Designing an antibody Fv against a cupin protein

The target is a mannose-6-phosphate isomerase-like protein of the cupin superfamily. The site spans several loops and adjoining strands, with many acidic residues.

Target sequence: MPASVIDRRDGRPDGENWTENFEELPGGAGISIILESTSEAGAGPRLHRHPYAETFVIRRGSAVFTIGADKVAARAGQVLVVPAGTPHKFTTGPDGYEAVHIHAGPRFVTEWLE

Starting Fv: VH: EVQLQESGPSLVKPSQTLSLTCSVTGDFRSIYRWSWIRKFPGNKLEYMGYISYYESIHYHPSLKSRISITRDTSKNQYYLQLNSVTTEDTATYYCASNDLEVWGAGTTVTVSS VL: DIVLTQSPATLSVTPGDSVSLSCRASQSIRNKLHWYQQKSHESPRLLIKYANRLVSGIPSRFSGSGSGTDFTLSINSVETEDFGMYFCQQSYIASKTFGGGTKLEIK

Modelled complex:
């Protein structure tokens, strides 16, 4: 089977804030991906969880994650894994945040707790 | 190109809930965030909050107890609810995309008995 | 909250004059300061982003400068279509705020 090349969305802004989502990837990839970038401090999702693990590959900046009962400071160069079923959220730091979020399922499945 | 248009009532009574809709047309693939902003009489602008493509939400702290921003992606519509309005909520309400590059035309809402 | 103070509140000029509008932040916002123009009966229009980046389609007579707490919007040789309100806005934190505005009016 030939490889698939999936382009990013047209009109990607030249700024520092953007998000791109990839799900139902071909070839049985079995994951879903979020490419996330923000220059803003204090940004982030509401508390939520997934029926699968989520891995955060942090490329720039920092965020403070709430994972279950714990708070975890994470920064560029780190890889953070949130186990399946674990409530989590994060708040971006003063230098913003850029990461790849890898969902261990073919489609995004999210249960919002807040 | 992306176009935004606000709609909803022009008059709301005190203590009621203000409900507005932002309708998006055109090439919306580049939009990752939808914001609501209002302009009071006297030309004062207030950022109310946003909802992002992945449903991250932020509300201005002064509105946190009264505001709700939601969306229906199947309709390309984004909604503002503001509860328990007073005459001080009289303003022109705008929706705007991304880093506030594209704004709707605005809709003026008067809160009066 | 981060407060943005714009001055002067009103600036009366003759077309052809060059002007500067001030925006001062209550704390450092680095370069996360943006400038908007709003004419009567129109929606705000973004002019400058990130302190000094001119938005595509905006005339080159507009420019921005500053960082930290003190920012300036400059208009070289004001034209008749430039009269209206000018607002600064910070995006340093997710809770964005606007300045109170400067009205640019014909003398």
């Amino acid at each position: 089977m030939p490889a698939s090349v999936i382009d990013r969305r047209d009109g990607r802004p030249d700024g520092e804030n953007w998000t791109e989502n990839f799900e139902e990837l071909p070839g049985g990839a079995g994951i879903s991906i979020i490419l996330e970038s923000t220059s803003e401090a204090g940004a982030g999702p509401r508390l939520h969880r997934h029926p699968y693990a989520e891995t955060f590959v942090i490329r720039r900046g920092s965020a403070v994650f709430t994972i279950g009962a714990d708070k975890v400071a994470a920064r560029a160069g780190q890889v953070l894994v949130v186990p399946a079923g674990t409530p989590h959220k994060f708040t971006t730091g003063p230098d913003g945040y850029e990461a790849v979020h890898i969902h261990a399922g073919p489609r995004f499945v999210t249960e919002w707790l807040e | 190109e992306v176009q935004l248009q606000e709609s909803g009532p022009s008059l709301v009574k005190p203590s009621q809930t203000l409900s507005l809709t932002c309708s998006v047309t055109g090439d919306f693939r580049s939009i990752y965030r939808w914001s609501w902003i209002r302009k009071f009489p006297g030309n004062k602008l207030e950022y109310m909050g946003y909802i992002s493509y992945y449903e991250s939400i932020h509300y201005h702290p002064s509105l946190k107890s009264r505001i709700s921003i939601t969306r229906d992606t199947s309709k390309n519509q984004y909604y503002l609810q503001l509860n328990s309005v007073t005459t001080e909520d009289t303003a022109t309400y705008y929706c705007a995309s991304n880093d506030l590059e594209v704004w709707g035309a605005g809709t003026t809402v008067t809160v009066s008995s | 909250d981060i407060v943005l103070t714009q001055s002067p509140a009103t600036l009366s000029v003759t077309p052809g004059d060059s002007v500067s509008l001030s925006c001062r932040a209550s704390q450092s916002i680095r370069n996360k300061l943006h400038w908007y123009q709003q004419k009567s009966h129109e929606s705000p229009r973004l002019l400058i982003k990130y302190a000094n980046r001119l938005v595509s389609g905006i005339p080159s007579r507009f420019s921005g400068s500053g960082s930290g707490t003190d920012f300036t919007l400059s208009i070289n040789s004001v034209e008749t279509e430039d009269f209206g309100m000018y607002f600064c806005q910070q995006s340093y934190i997710a809770s964005k705020t606007f300045g109170g505005g400067t009205k640019l009016e014909i003398k």

H: and L: mark the antibody's heavy and light chains, and unprefixed residues are the target's. Numbering is sequential along each chain. Structures and binding outcomes alike are predictions from modeling, not measurements. Each step edits the reference, the best design so far.

Problem 1. Would H:Y32→F / H:Y54→N / L:A94→N give a better predicted binder?

Solution. No, a far worse one. Originally H:Y32 in CDR-H1 hydrogen-bonds to the N17 backbone, H:Y54 in CDR-H2 rests against F108, and L:A94 in CDR-L3 meets A41 and A43. The variant cannot be placed reliably, leaving the cause open.

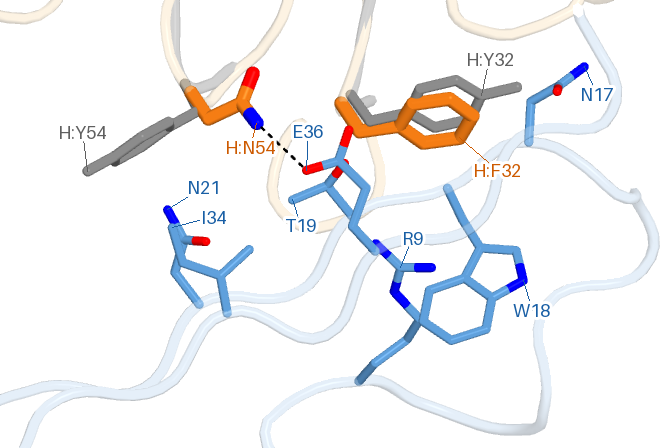
H:Y32→F / H:Y54→N near N17, W18 and N21, with old side chains gray, new ones orange and target residues blue. Only one of the repeated predictions is pictured each time, with dashes for its possible hydrogen bonds; a bond that most other predictions lack is treated as absent in the text.

Problem 2. What does H:Y53→Q do to predicted binding?

Solution. Nothing notable; it holds about steady. The CDR-H2 tyrosine lies against N21, and glutamine adds a hydrogen bond to that contact, perhaps only offsetting the lost ring. The reference stays.

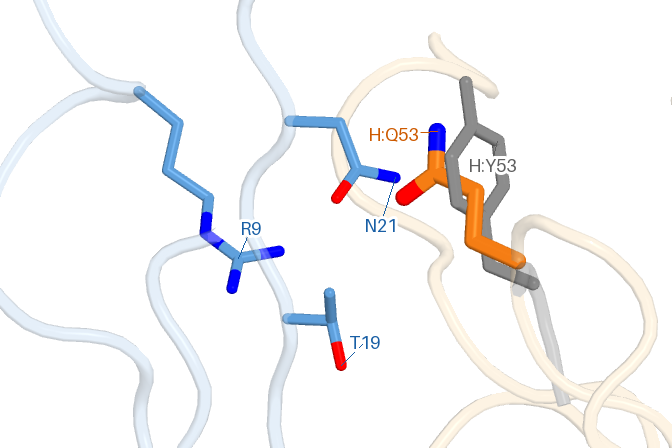
H:Y53→Q near T19 and N21.

Problem 3. Determine whether predicted binding rises after H:Y32→W / L:K32→R.

Solution. No, it falls. Both edits enlarge contacting residues: H:Y32 lies against P13, N17 and W18, and L:K32 in CDR-L1 pairs with E16. Crowding is possible, but no dependable structure emerges to show it.

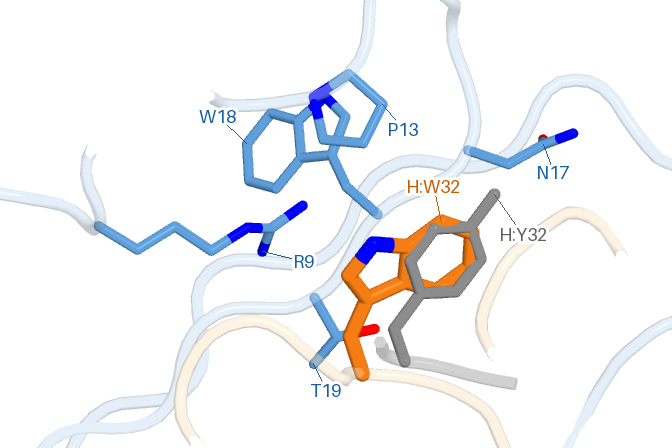
H:Y32→W near P13, N17 and W18.

Problem 4. Should H:S30→G / H:Y54→D / L:R30→K be avoided?

Solution. Yes, predicted binding drops sharply, and the binding mode becomes uncertain. H:S30 only grazes D10, whereas L:R30 forms a salt bridge with D95 and H:Y54 covers F108. As in step 1, that ring is removed, making it a suspect.

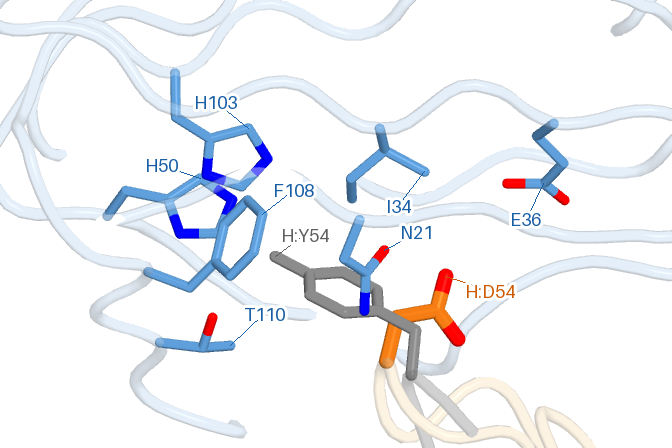
H:Y54→D near N21, E36 and F108.

Problem 5. Would H:S52→K give a better predicted binder?

Solution. Yes, a far better one. The CDR-H2 serine makes no lasting contact, while the long, positive lysine reaches E36 in a salt bridge, the likely source of the gain. L:Y50 also replaces H:D99 in hydrogen-bonding to N17. This becomes the reference.

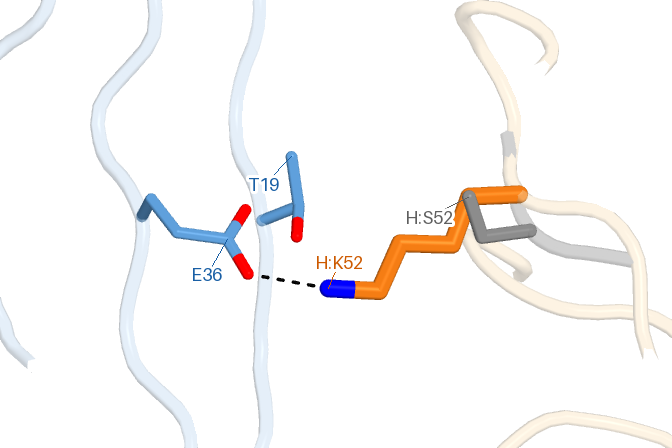
H:S52→K near T19 and E36.

Problem 6. What does H:Y50→W do to predicted binding?

Solution. It weakens it. This CDR-H2 tyrosine skims E40, A43 and G44. Tryptophan presses on A43, but L:Y50 loses its bond to N17, suggesting that the larger ring shifts the fit.

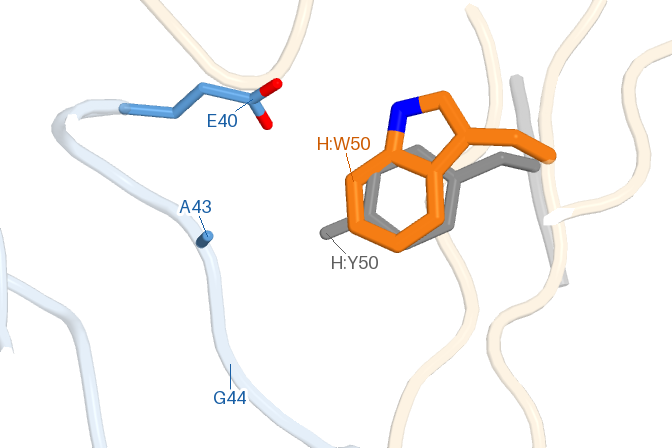
H:Y50→W near E40, A43 and G44.

Problem 7. Determine whether predicted binding rises after H:Y53→Q / H:D99→E / L:A94→V.

Solution. Yes, it rises. In CDR-H3, H:D99 sits near the like-charged E40; the longer glutamate instead hydrogen-bonds to N17 and to the backbone of E16 and N17. L:V94 adds packing on G42, H:Q53 bonds to N21, and H:Y54 gains a bond to E23. This step cannot divide the credit, and all three edits enter the reference.

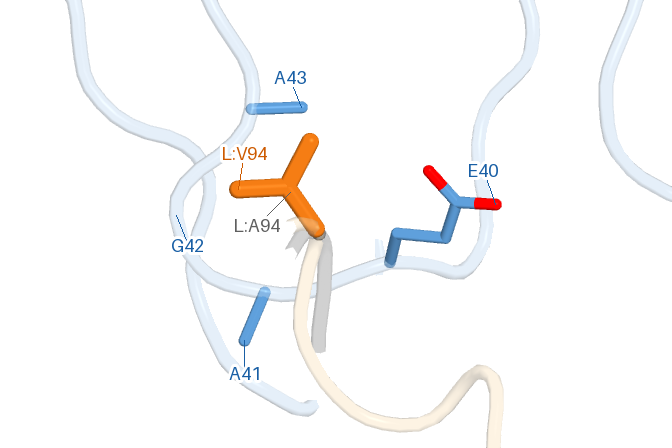
L:A94→V near A41, G42 and A43.

Problem 8. Should L:Y50→R be avoided?

Solution. Yes, predicted binding drops. The CDR-L2 ring lies against E16, whereas arginine merely brushes D14 and E16, forming no salt bridge. H:E99 also loses its hold on G15 and E16. Packing seems more useful here than positive charge.

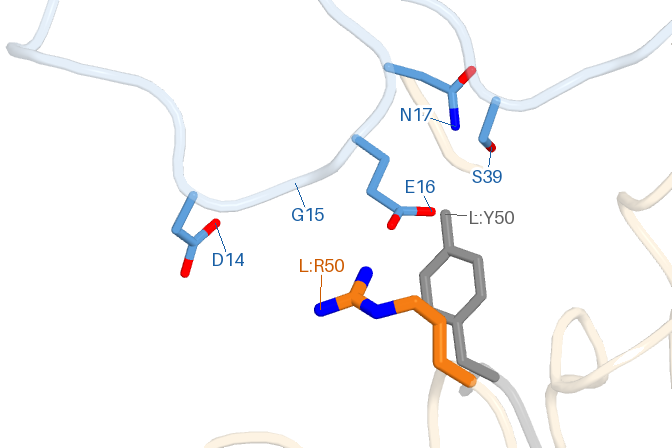
L:Y50→R near D14 and E16.

Problem 9. Would H:S56→P / L:I93→L give a better predicted binder?

Solution. No, a worse one. Proline turns light contact with P45 and W112 into packing, while leucine stays as peripheral as isoleucine. Yet H:Q53, H:Y54 and H:I57 lose contacts with N21, E23 and R46, respectively. Proline's rigid backbone may distort CDR-H2, though neither edit is tested alone.

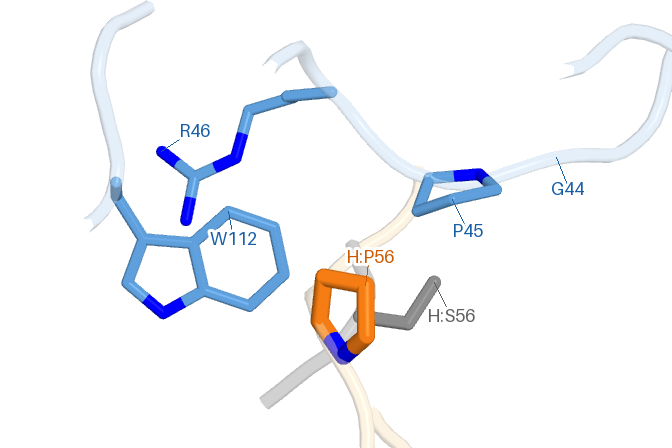
H:S56→P near P45 and W112.

Problem 10. What does H:R29→A do to predicted binding?

Solution. It weakens it. In the reference this CDR-H1 arginine only grazes R8 and R9, and alanine still grazes R9, so local contacts explain little. The effect may be indirect, since H:Q53 releases N21 and H:I57 releases R46.

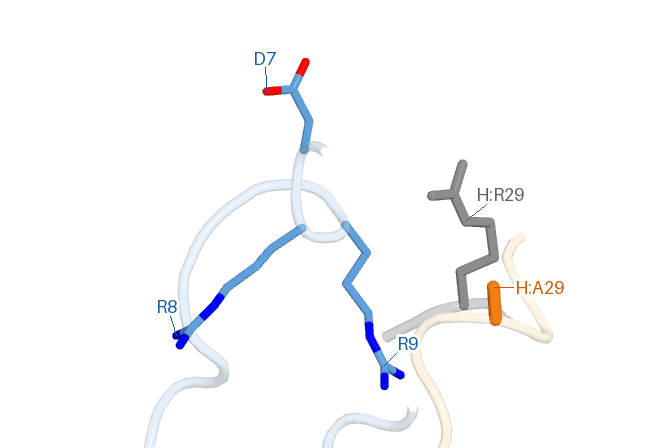
H:R29→A near R8 and R9.

Problem 11. Determine whether predicted binding rises after H:Y32→F / H:K52→R / L:Y50→F.

Solution. No, it falls steeply. H:F32 gives up the N17 backbone bond but adds packing on T19, and H:R52 still pairs with E36. L:F50 draws away from E16, H:E99 loses G15 and E16, and H:Y54 loses its E23 bond. Keeping the salt bridge is apparently not enough, but no single edit can be blamed.

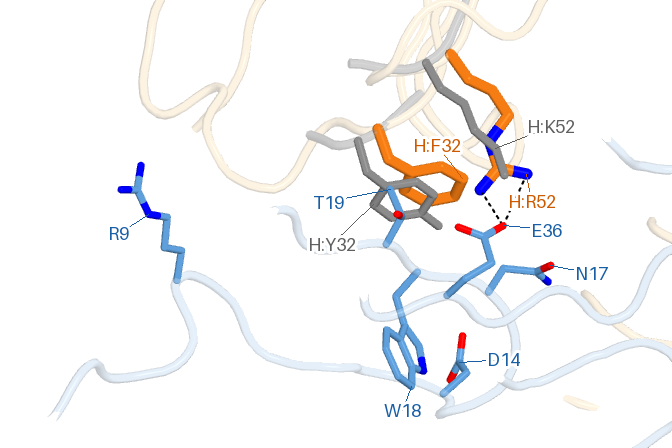
H:Y32→F / H:K52→R near N17, T19 and E36.

Problem 12. Should L:V94→A be avoided?

Solution. Yes, predicted binding drops. Alanine keeps the backbone bond to A41 and the contact with A43 but loses G42, and H:I57 leaves R46. This reversal isolates a benefit from valine in step 7, probably because its branched side chain covers this loop better.

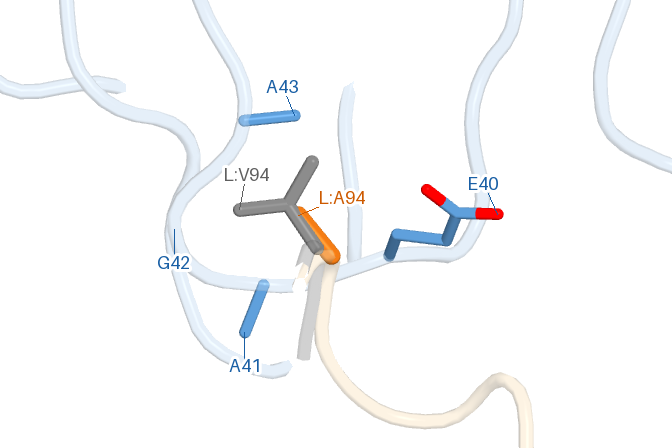
L:V94→A near A41, G42 and A43.

Problem 13. Would H:K52→N / H:Q53→Y give a better predicted binder?

Solution. No, a far worse one. The short, neutral asparagine loses E36, tyrosine touches N21 without a hydrogen bond, and H:Y54 loses N21, E23 and F108. Steps 2 and 5 point to the missing lysine as the likelier cause.

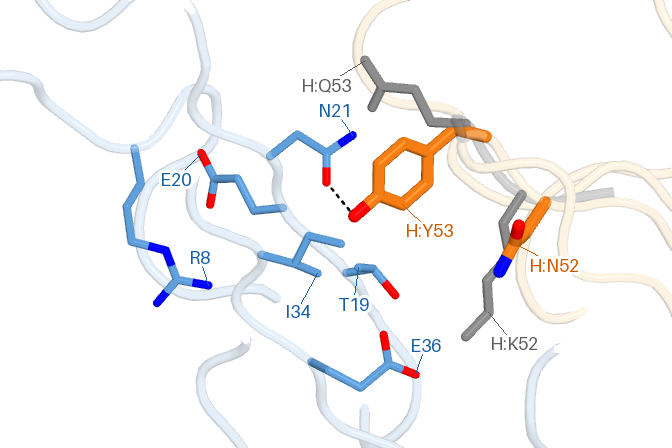
H:K52→N / H:Q53→Y near N21 and E36.

Problem 14. What does H:Q53→Y / H:E99→N / L:I93→T do to predicted binding?

Solution. It weakens it. H:N99 still bonds to N17 but misses the backbone of E16 and N17. H:Y53 gives up the N21 bond, and L:T93 remains marginal beside E40 and A41. The lost hydrogen bonds plausibly account for the decline.

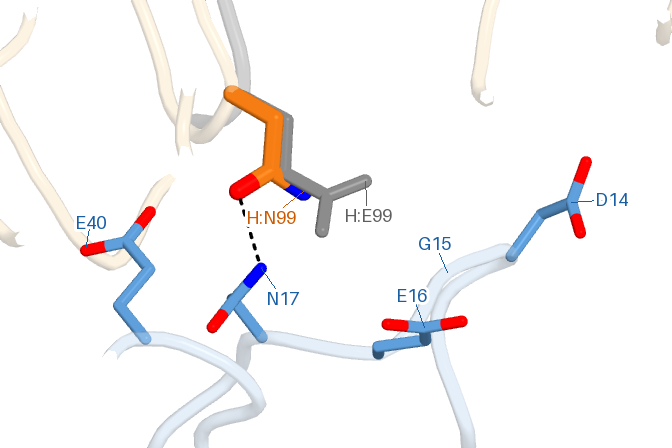
H:E99→N near G15, E16 and N17.

Problem 15. Determine whether predicted binding rises after H:E99→H.

Solution. No, it falls. Histidine rests against N17 but loses G15 and all of glutamate's hydrogen bonds. A flexible carboxylate, well suited to accepting bonds from backbone amides, seems to fit this loop better than a ring.

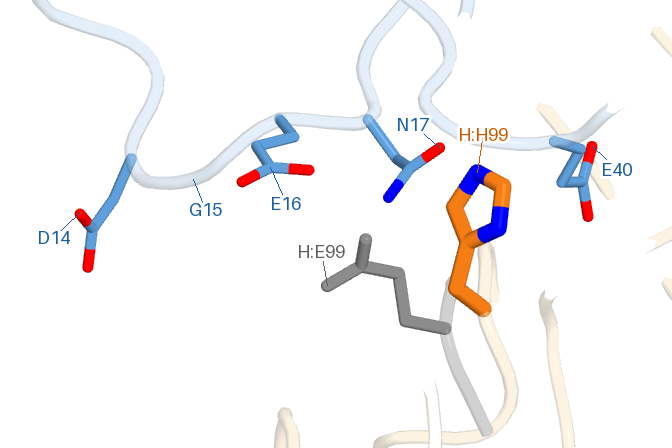
H:E99→H near G15, E16 and N17.

Problem 16. Should H:Y54→W be avoided?

Solution. Yes, predicted binding drops sharply. Tyrosine lies against N21, E23 and F108 and hydrogen-bonds to E23; tryptophan keeps only F108. Together with steps 1 and 4, this suggests a need for both tyrosine's shape and its hydroxyl.

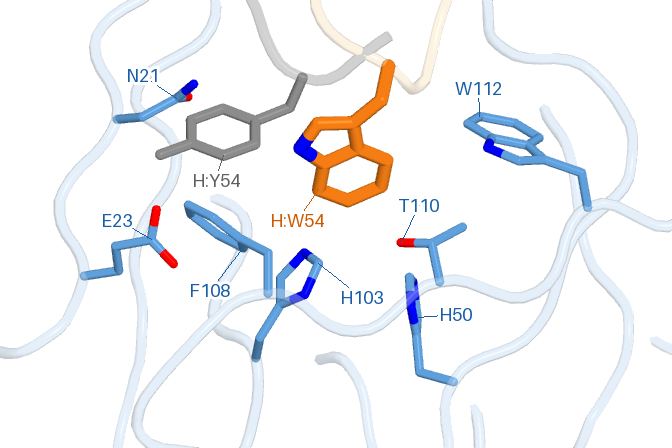
H:Y54→W near N21, E23 and F108.

Problem 17. Would L:R30→Y / L:Y50→F / L:S91→N give a better predicted binder?

Solution. No, a far worse one. L:Y30 forfeits arginine's salt bridge with D95 and its bond to the P94 backbone. L:F50 still lies against E16, and L:N91, like serine, makes only glancing contact. H:E99 loses G15 and E16, as in both earlier variants lacking L:Y50. Either the missing charge or the missing hydroxyl could be costly.

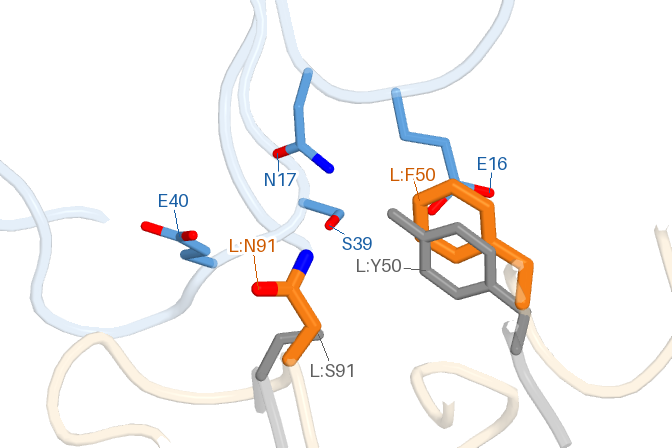
L:Y50→F / L:S91→N near E16, N17 and E40.

Problem 18. What does H:Y32→F / L:Y92→K do to predicted binding?

Solution. It strengthens it. H:F32 again trades the N17 backbone bond for packing on T19. In CDR-L3, L:K92 keeps the backbone bond to A41 and adds a bond to the P94 backbone, although L:K49 loses its salt bridge with D14. The gain belongs to the pair, which shows that phenylalanine can be accommodated despite steps 1 and 11. Both edits enter the reference.

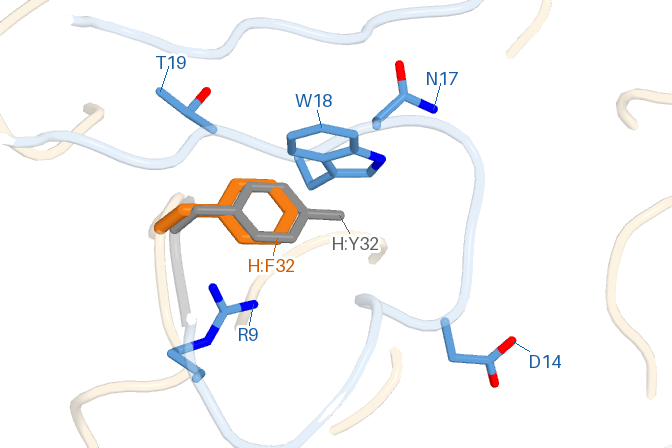
H:Y32→F near N17, W18 and T19.

This last reference is the best overall, predicted to bind far better than the start, with a confidently modeled interface. It carries H:Y32→F / H:S52→K / H:Y53→Q / H:D99→E / L:Y92→K / L:A94→V.

Final Fv: VH: EVQLQESGPSLVKPSQTLSLTCSVTGDFRSIFRWSWIRKFPGNKLEYMGYIKQYESIHYHPSLKSRISITRDTSKNQYYLQLNSVTTEDTATYYCASNELEVWGAGTTVTVSS VL: DIVLTQSPATLSVTPGDSVSLSCRASQSIRNKLHWYQQKSHESPRLLIKYANRLVSGIPSRFSGSGSGTDFTLSINSVETEDFGMYFCQQSKIVSKTFGGGTKLEIK

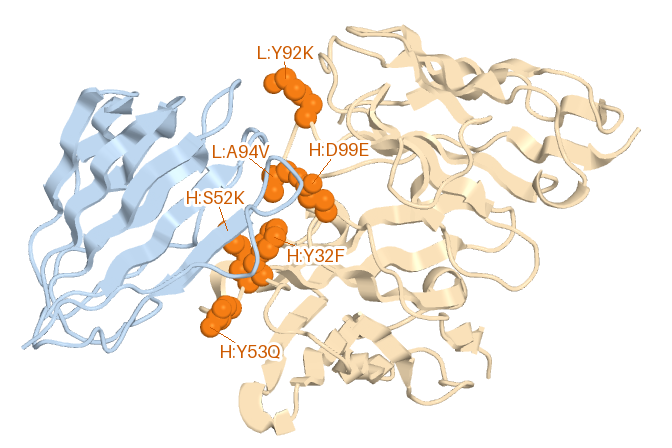
The final complex, with the target pale blue, the binder pale orange and side chains that differ from the start as orange spheres.

The predictions favor positive side chains that reach the target's acids, above all H:K52 at E36. L:R30 at D95, L:K32 at E16, and H:R33 and L:K96 at E40 follow the same pattern, though none is tested alone. The loop from G15 to N17 favors glutamate at H:99 and tyrosine at L:50, the patch of N21, E23 and F108 favors tyrosine at H:54, and G42 and A43 favor valine at L:94. Phenylalanine at H:32 works together with lysine at L:92, while glutamine at H:53 is about neutral alone.

The predictions argue against tryptophan at H:50 or H:54, alanine at H:29, histidine at H:99, and arginine at L:50, where added charge finds no partner. Less certainly, they also disfavor tryptophan at H:32, proline at H:56 and small polar residues at H:54.